Review of a nanobody against a Flavobacterium recombinase domain-containing protein

The starting design was a 120-residue nanobody that sat against a helix and the following loop of its target, a recombinase domain-containing protein from Flavobacterium. All structures and outcomes here were computed, and none was measured.

Target sequence: MINAALKKKIVTTLGKQYSGKIIEYLNKNGVYNQKGEPYSASSIQNIVGGRKNETVESHILNLLASEQKRLKLLKIKKSKIIKNK

Starting design: DVQLVESGGGLVQPGGSLRLSCAASGDTSGIDNMGWYRQAPGKQRELVATITPRGIANYADSVKGRFTISRDNAKNTVYLQMNSLRPEDTAVYYCNALRFLGVTRFIQYWGQGTLVTVSS

Computed backbone of the complex, before any changes:
């Protein structure tokens, strides 16, 4: 289950529109709910709020790792531009 | 609009194999994930397998190791190779395709289904 600390990390890393980013990631990996349909925003919000779903939680962790790497690289790029001026 | 046509169903003995095909036609340019669902008599339709345009496959636990989904994007066709068939696999198998309209919105297209009967 997603605890309060991980929820905070999800929001700070992905922003207020975290459900949309998670849904897009799940769709690109072919991960559907038990009905065999794409997850809804409310379902993702419930899972982030503590509803058990180990598959979605695993994919969220992968997405967070990927996004943190992207943000780190962007920070490095911005730093290079600023310093060279 | 999109039309899906399944083929390859039939009667097979336990332990046998079948290969299902599903061809999409019409306005296929926006089709994303495709998949196979099945519905046994008196039961709800269940997901069997999905495949993304990039070839990432997911399977229901009940079919892992026995079924293989694949797709040919040039032909807009998805396949389901079903091996080691069991009586419990008896169902109408439906092809499905998704068109995403946005992050959370989608349209589903369904075929009419093909009957698979596994019986001795």
């Amino acid at each position: 289950m997603i605890n309060a600390a991980l929820k905070k990390k999800i929001v700070t890393t992905l922003g207020k529109q975290y459900s949309g980013k998670i849904i897009e990631y799940l769709n690109k990996n072919g991960v559907y709910n038990q009905k065999g349909e794409p997850y809804s925003a409310s379902s993702i919000q419930n899972i982030v709020g503590g509803r058990k779903n180990e598959t979605v939680e695993s994919h969220i962790l992968n997405l967070l790792a990927s996004e943190q790497k992207r943000l780190k690289l962007l920070k490095i790029k911005k730093s290079k531009i600023i310093k060279n001026k | 609009d999109v039309q899906l046509v399944e083929s390859g169903g039939g009667l097979v003995q336990p332990g046998g194999s079948l290969r299902l095909s599903c061809a999409a036609s019409g306005d296929t340019s926006g089709i994303d994930n495709m998949g196979w669902y099945r519905q046994a008599p008196g039961k709800q339709r269940e997901l069997v397998a999905t495949i993304t345009p990039r070839g990432i496959a997911n399977y229901a636990d009940s079919v892992k190791g026995r079924f293989t989904i694949s797709r040919d994007n040039a032909k807009n066709t998805v396949y389901l190779q079903m091996n080691s068939l069991r009586p419990e696999d008896t169902a109408v198998y439906y092809c499905n395709a998704l068109r995403f309209l946005g992050v959370t919105r989608f349209i589903q297209y369904w075929g009419q289904g093909t009957l698979v009967t596994v019986s001795s």

Numbering is sequential along each chain rather than by an antibody scheme. In CDR1, binder N33 hydrogen-bonded to the target's N27 backbone and to its Y32, against which it also packed. Framework residues Y37 and L47 lay against target G36, with Y37 bonding to its backbone. In CDR2, T50 bonded to the target's G30 backbone and touched its Y32, T52 and I56 rested on target N29, and N58 bonded to the backbone of target N29 and G30. In CDR3, L98 met target Y32 and P38, F100 met target N27 and P38, V103 lay on target G20 and I23, and F106 rested on target P38. This design was the first baseline, meaning the best design so far, on which mutations were made.

Design 1. V103T + Q108R was predicted to be detrimental to binding. Binder V103 had packed against target G20 and I23, while Q108 only grazed target E37. The variant could not be placed reliably. Threonine may have put a hydroxyl where a methyl suited the nonpolar surface, but the two mutations were not separated.

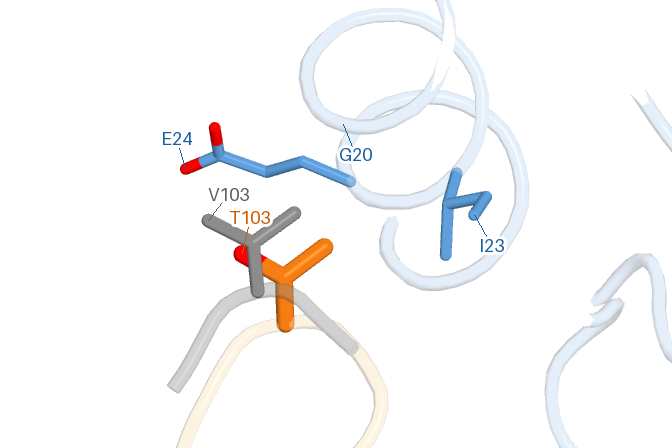
V103T beside target G20, I23 and E24, with the old side chain gray, the new one orange and target residues blue. Each close-up shows one of several predicted models, with close polar atoms joined by dashes; some don't hold up in repeat predictions, and the text doesn't count them.

Design 2. Carrying T50Y + F106L, the binder formed a far weaker predicted interaction than the baseline. No dependable pose emerged. A tyrosine ring may not have fitted where threonine met target G30 and Y32, and leucine removed an aromatic face from target P38. Either could have caused the loss.

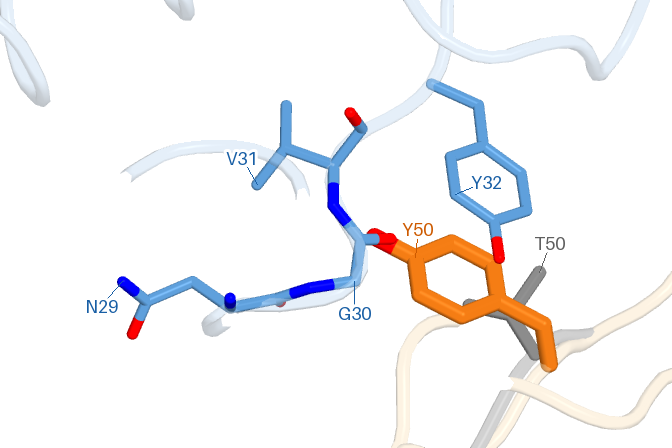
T50Y, laid onto the earlier design's pose, near target N29, G30, V31 and Y32.

Design 3. With I56L + F100L installed, the nanobody was modelled as a roughly equivalent binder, and the baseline stayed. Binder L56 still touched target N29, while L100 kept target N27 but lost P38. The binder's V103 backbone gained a hydrogen bond to target N27, its T104 reached target I23, and its Q108 bonded to the target's K35 backbone. In exchange, binder N33 lost its hydrogen bonds and L47 left target G36. Gains and losses apparently cancelled.

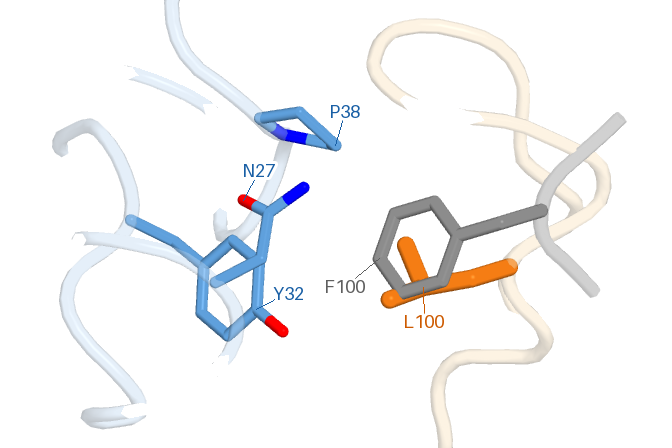
F100L with target N27, Y32 and P38.

Design 4. In the N58S + F100D variant, the computed interaction was greatly weakened. Its position on the target was uncertain. Serine was probably too short to reproduce asparagine's bonds to the target's N29 and G30 backbone, and aspartate brought a charge to where phenylalanine had covered target N27 and P38.

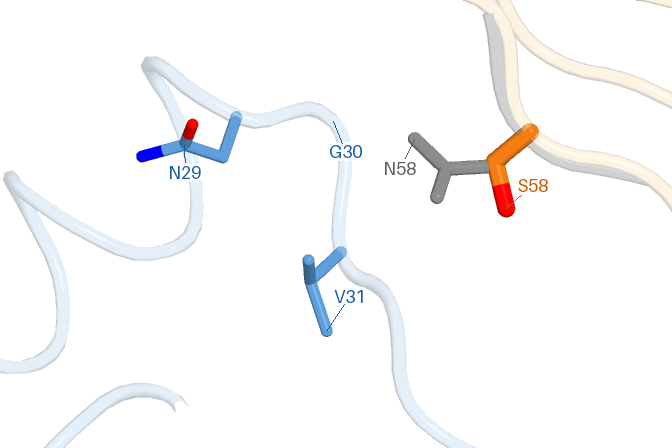
N58S, laid onto the earlier design's pose, beside target N29, G30 and V31.

Design 5. V103N + T104D made the binder far inferior to the baseline in predicted binding. No trustworthy complex was obtained. Binder V103 had lain on target G20 and I23, and T104 had brushed target I23 and A41. An amide and a carboxylate would presumably be costly to strip of water beside these nonpolar residues.

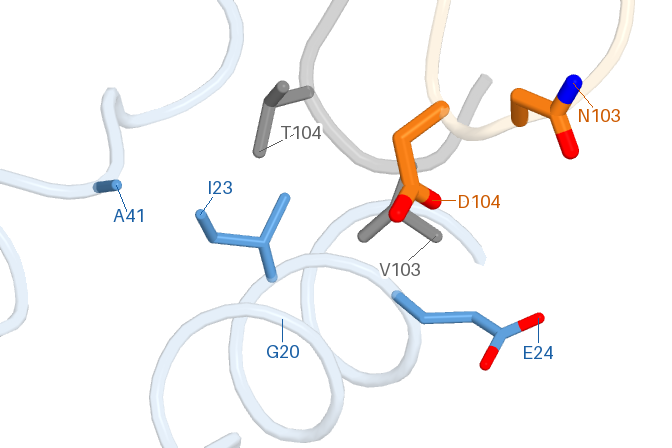
V103N + T104D, laid onto the earlier design's pose, near target G20, I23, E24 and A41.

Design 6. For predicted binding, V103M + Q108N was strongly detrimental. The new contacts could not be assigned. Methionine is hydrophobic, but its long, flexible chain may have fitted target G20 and I23 less well than compact valine. Shortening binder Q108, which had skimmed target E37, could also have contributed.

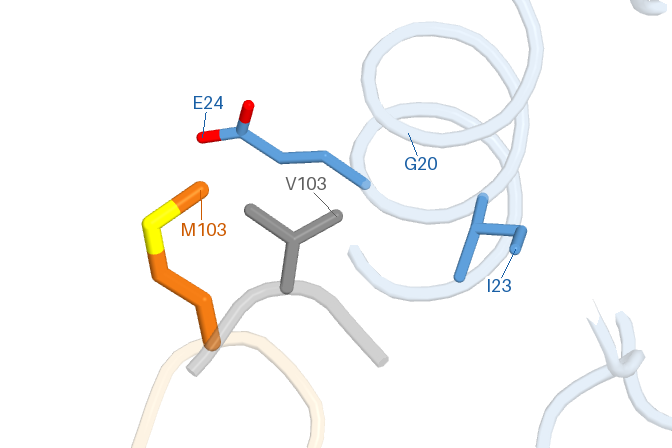
V103M with target G20, I23 and E24.

Design 7. Carrying V103K + F106T, the binder had a much weaker modelled interaction than the baseline. It found no convincing pose. Lysine introduced a charge where valine had met target G20 and I23, and threonine offered target P38 much less surface than phenylalanine, so both CDR3 contacts plausibly suffered.

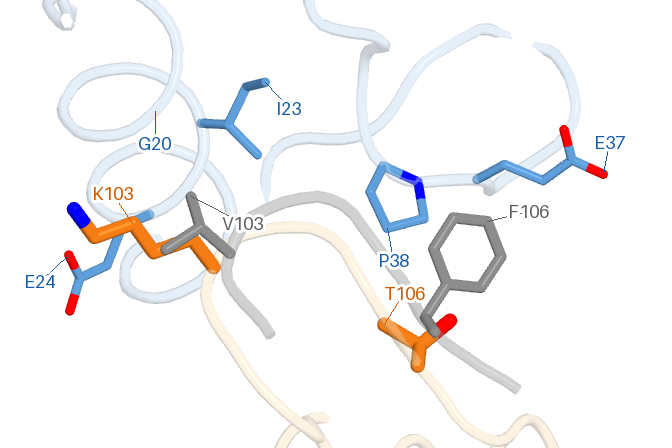
V103K + F106T with target G20, I23, E24, E37 and P38.

Design 8. With I56Q + Q108Y installed, the nanobody was expected to be an inferior binder. Its placement was unreliable. Glutamine may have packed on target N29 less well than isoleucine or leucine, or tyrosine may have been awkward near target E37, where the original glutamine made only a glancing contact.

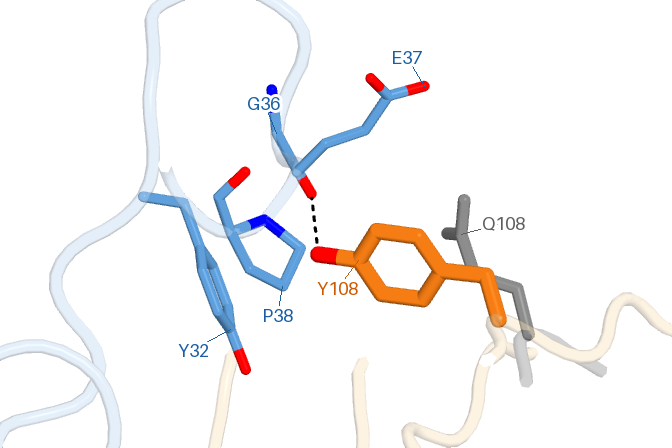
Q108Y beside target Y32, G36, E37 and P38.

Design 9. In the F100T variant, the predicted interaction was weakened. No clear pose remained, and this time the loss belonged to one mutation. Phenylalanine had spanned target N27 and P38. Since leucine was tolerated in design 3, the position seemed to need a sizeable nonpolar side chain, though not necessarily a ring.

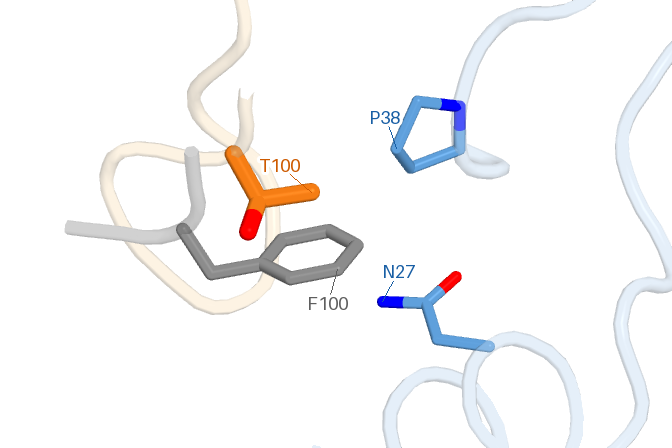
F100T with target N27 and P38.

Design 10. T52S + F106L left the binder far below the baseline in computed binding. The complex was poorly defined. Serine lacked the methyl group of the threonine that had rested on target N29, and leucine replaced the ring on target P38. F106L had now accompanied two large losses, which made it suspect without isolating it.

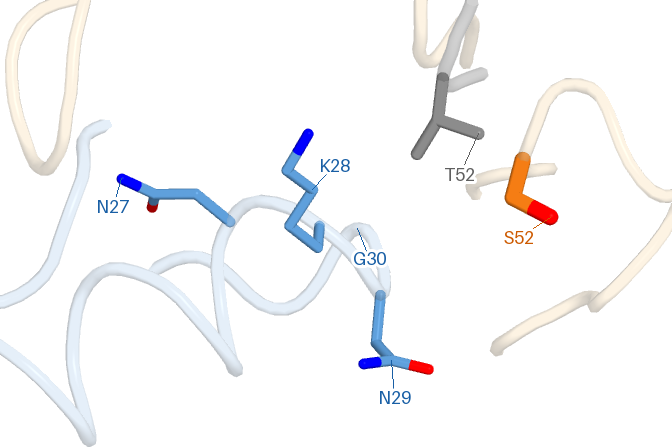
T52S beside target N27, K28, N29 and G30.

Design 11. T52D + F100N was predicted to be highly detrimental to binding. No credible arrangement was found. Aspartate may have buried a charge against target N29, while asparagine gave up the nonpolar bulk that had covered target N27 and P38, in keeping with the other polar replacements of binder F100.

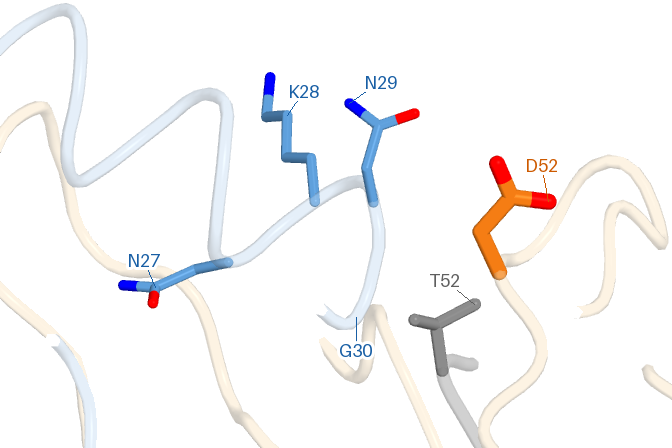
T52D with target N27, K28, N29 and G30.

Design 12. Carrying T52R, the binder formed a far weaker predicted interaction than the baseline. This mutation alone was enough to leave the pose in doubt. Arginine was probably too large for the space threonine occupied against target N29, and its charge may have been unwelcome near target K28.

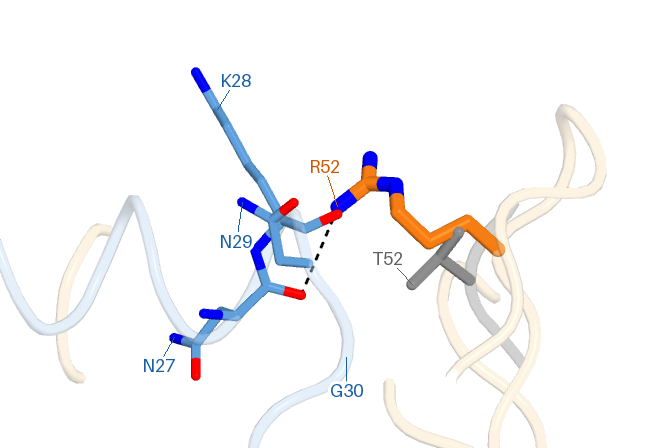
T52R near target N27, K28, N29 and G30.

Design 13. With I56T + F100Y installed, the nanobody was modelled as an inferior binder. Its contacts could not be read reliably. Threonine offered target N29 less nonpolar surface, and tyrosine added a hydroxyl to the ring that had lain on target N27 and P38. Added polarity at either site was a plausible cause.

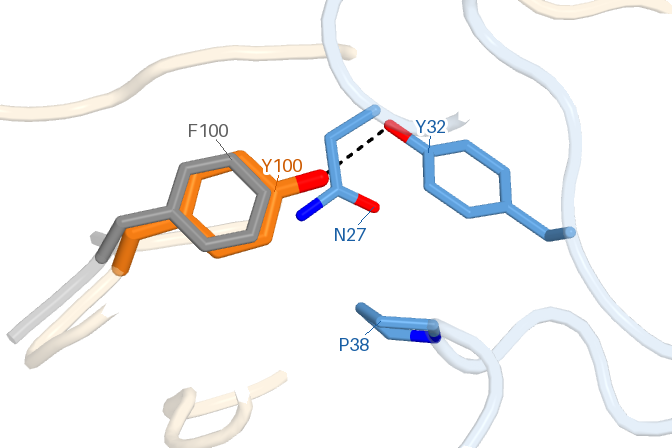
F100Y with target N27, Y32 and P38.

Design 14. In the L98I + Q108R variant, the predicted interaction was strengthened, and this became the baseline. Binder I98 kept target P38 but no longer touched Y32. Where glutamine had only grazed target E37, R108 hydrogen-bonded to the target's G36 backbone, a role suited to arginine's reach. That bond may explain the gain, although neither mutation was tested alone. Q108R had also appeared in design 1, making V103T the likelier cause of that loss.

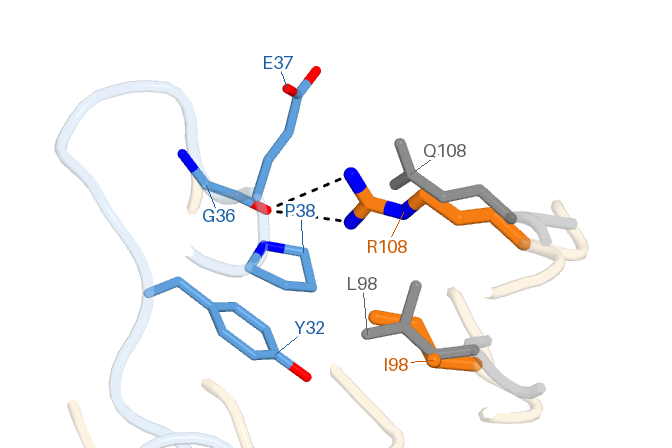
L98I + Q108R with target Y32, G36, E37 and P38.

Design 15. T50L made the binder superior to the baseline in predicted binding, and it was carried forward with L98I + Q108R. Leucine gave up threonine's hydrogen bond to the target's G30 backbone and packed against both G30 and Y32, while binder F100 lost contact with target P38. Nonpolar packing on the glycine and tyrosine apparently outweighed those losses.

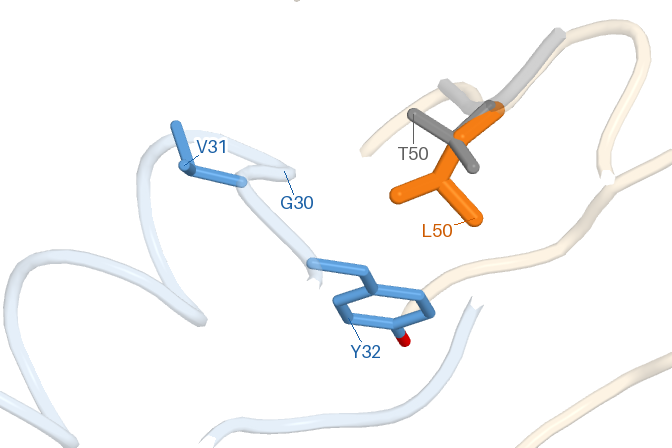
T50L beside target G30, V31 and Y32.

Design 16. For computed binding, R54Q + F106W was detrimental. Binder R54 had held a positive charge close to target K28, which neutral Q54 merely brushed. Binder W106 kept target P38 and added E37, and binder F100 regained target P38. These changes looked favorable, so the contacts did not explain the result.

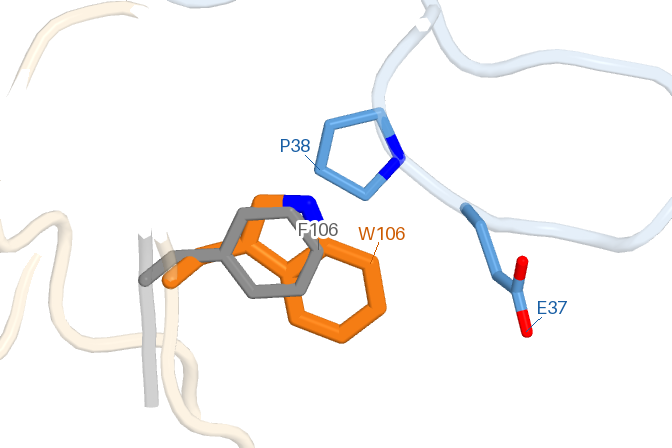
F106W with target E37 and P38.

Design 17. Carrying N33R + V103I, the binder had a weaker modelled interaction than the baseline. Binder R33 lost asparagine's hydrogen bonds to target N27 and Y32, instead lying against Y32 and bonding to the target's G36 backbone. Binder I103 kept target G20 but lost I23. The pose shifted: binder Y37 bonded to the target's K35 backbone, Y37 and L47 stopped packing on target G36, L50 moved from target G30 to G36, and F100 reached target P38. The rearranged interface presumably fitted less well.

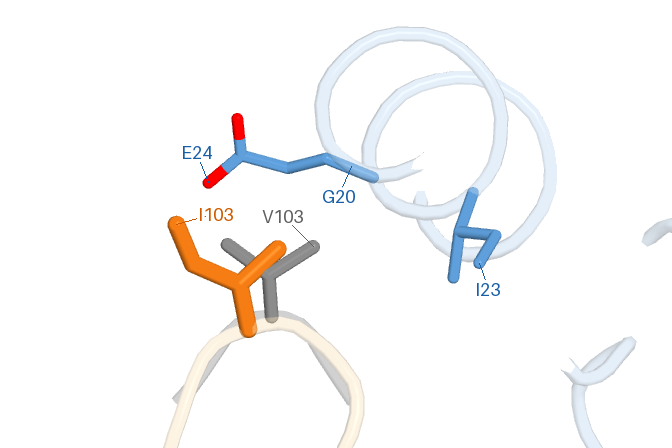
V103I beside target G20, I23 and E24.

Design 18. With R54K + F106Y installed, the nanobody was predicted to be a superior binder and became the baseline. Binder K54 remained positive but made no persistent target contact, which may have eased the repulsion between arginine and target K28. Binder Y106 kept an aromatic ring on target P38, a pairing that generally suits proline. The gain could not be assigned to either mutation.

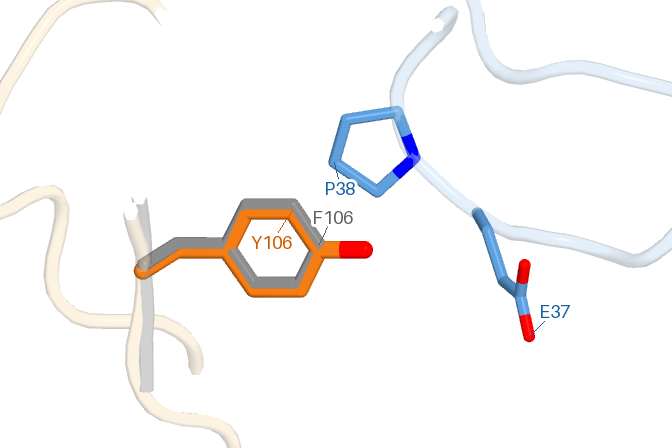
F106Y with target E37 and P38.

Design 19. In the T52Y variant, the predicted interaction was greatly weakened, and the baseline stood. No reliable pose was found. As with arginine, a bulky side chain probably could not occupy threonine's place against target N29.

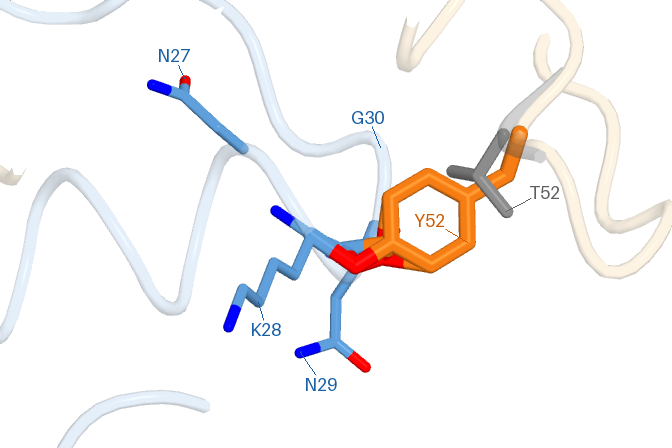
T52Y near target N27, K28, N29 and G30.

The best design overall was design 18, which carried T50L + R54K + L98I + F106Y + Q108R. It was predicted to bind far better than the start, with a confidently modelled interface.

Final design: DVQLVESGGGLVQPGGSLRLSCAASGDTSGIDNMGWYRQAPGKQRELVALITPKGIANYADSVKGRFTISRDNAKNTVYLQMNSLRPEDTAVYYCNAIRFLGVTRYIRYWGQGTLVTVSS

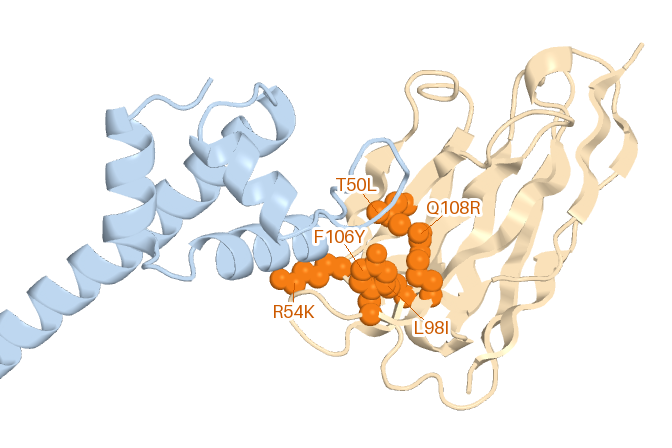
The whole final complex, with the target pale blue, the binder pale orange and side chains that differ from the start as orange spheres.

The predictions favored a binder that hydrogen-bonded to the target's exposed backbone and surrounded those bonds with close packing. Binder N33 bonded to target N27 and Y32, N58 to target N29 and G30, and Y37 and R108 to target G36. For packing, they favored leucine at binder position 50, which joined L47 on target Y32, and a sizeable nonpolar residue at 100 against target N27. On the less certain evidence of paired mutations, they also favored isoleucine or leucine at 56 on target N29, valine at 103 on target G20 and I23, isoleucine at 98 with tyrosine or phenylalanine at 106 on target P38, and lysine at 54, clear of target K28.

The clearest things to avoid in the binder were bulk at 52, where every replacement of threonine came with a large predicted loss, and a small polar residue at 100. Designs that replaced N33, N58 or V103, or put leucine, threonine or tryptophan at 106, were also predicted to bind less well, though always alongside a second mutation.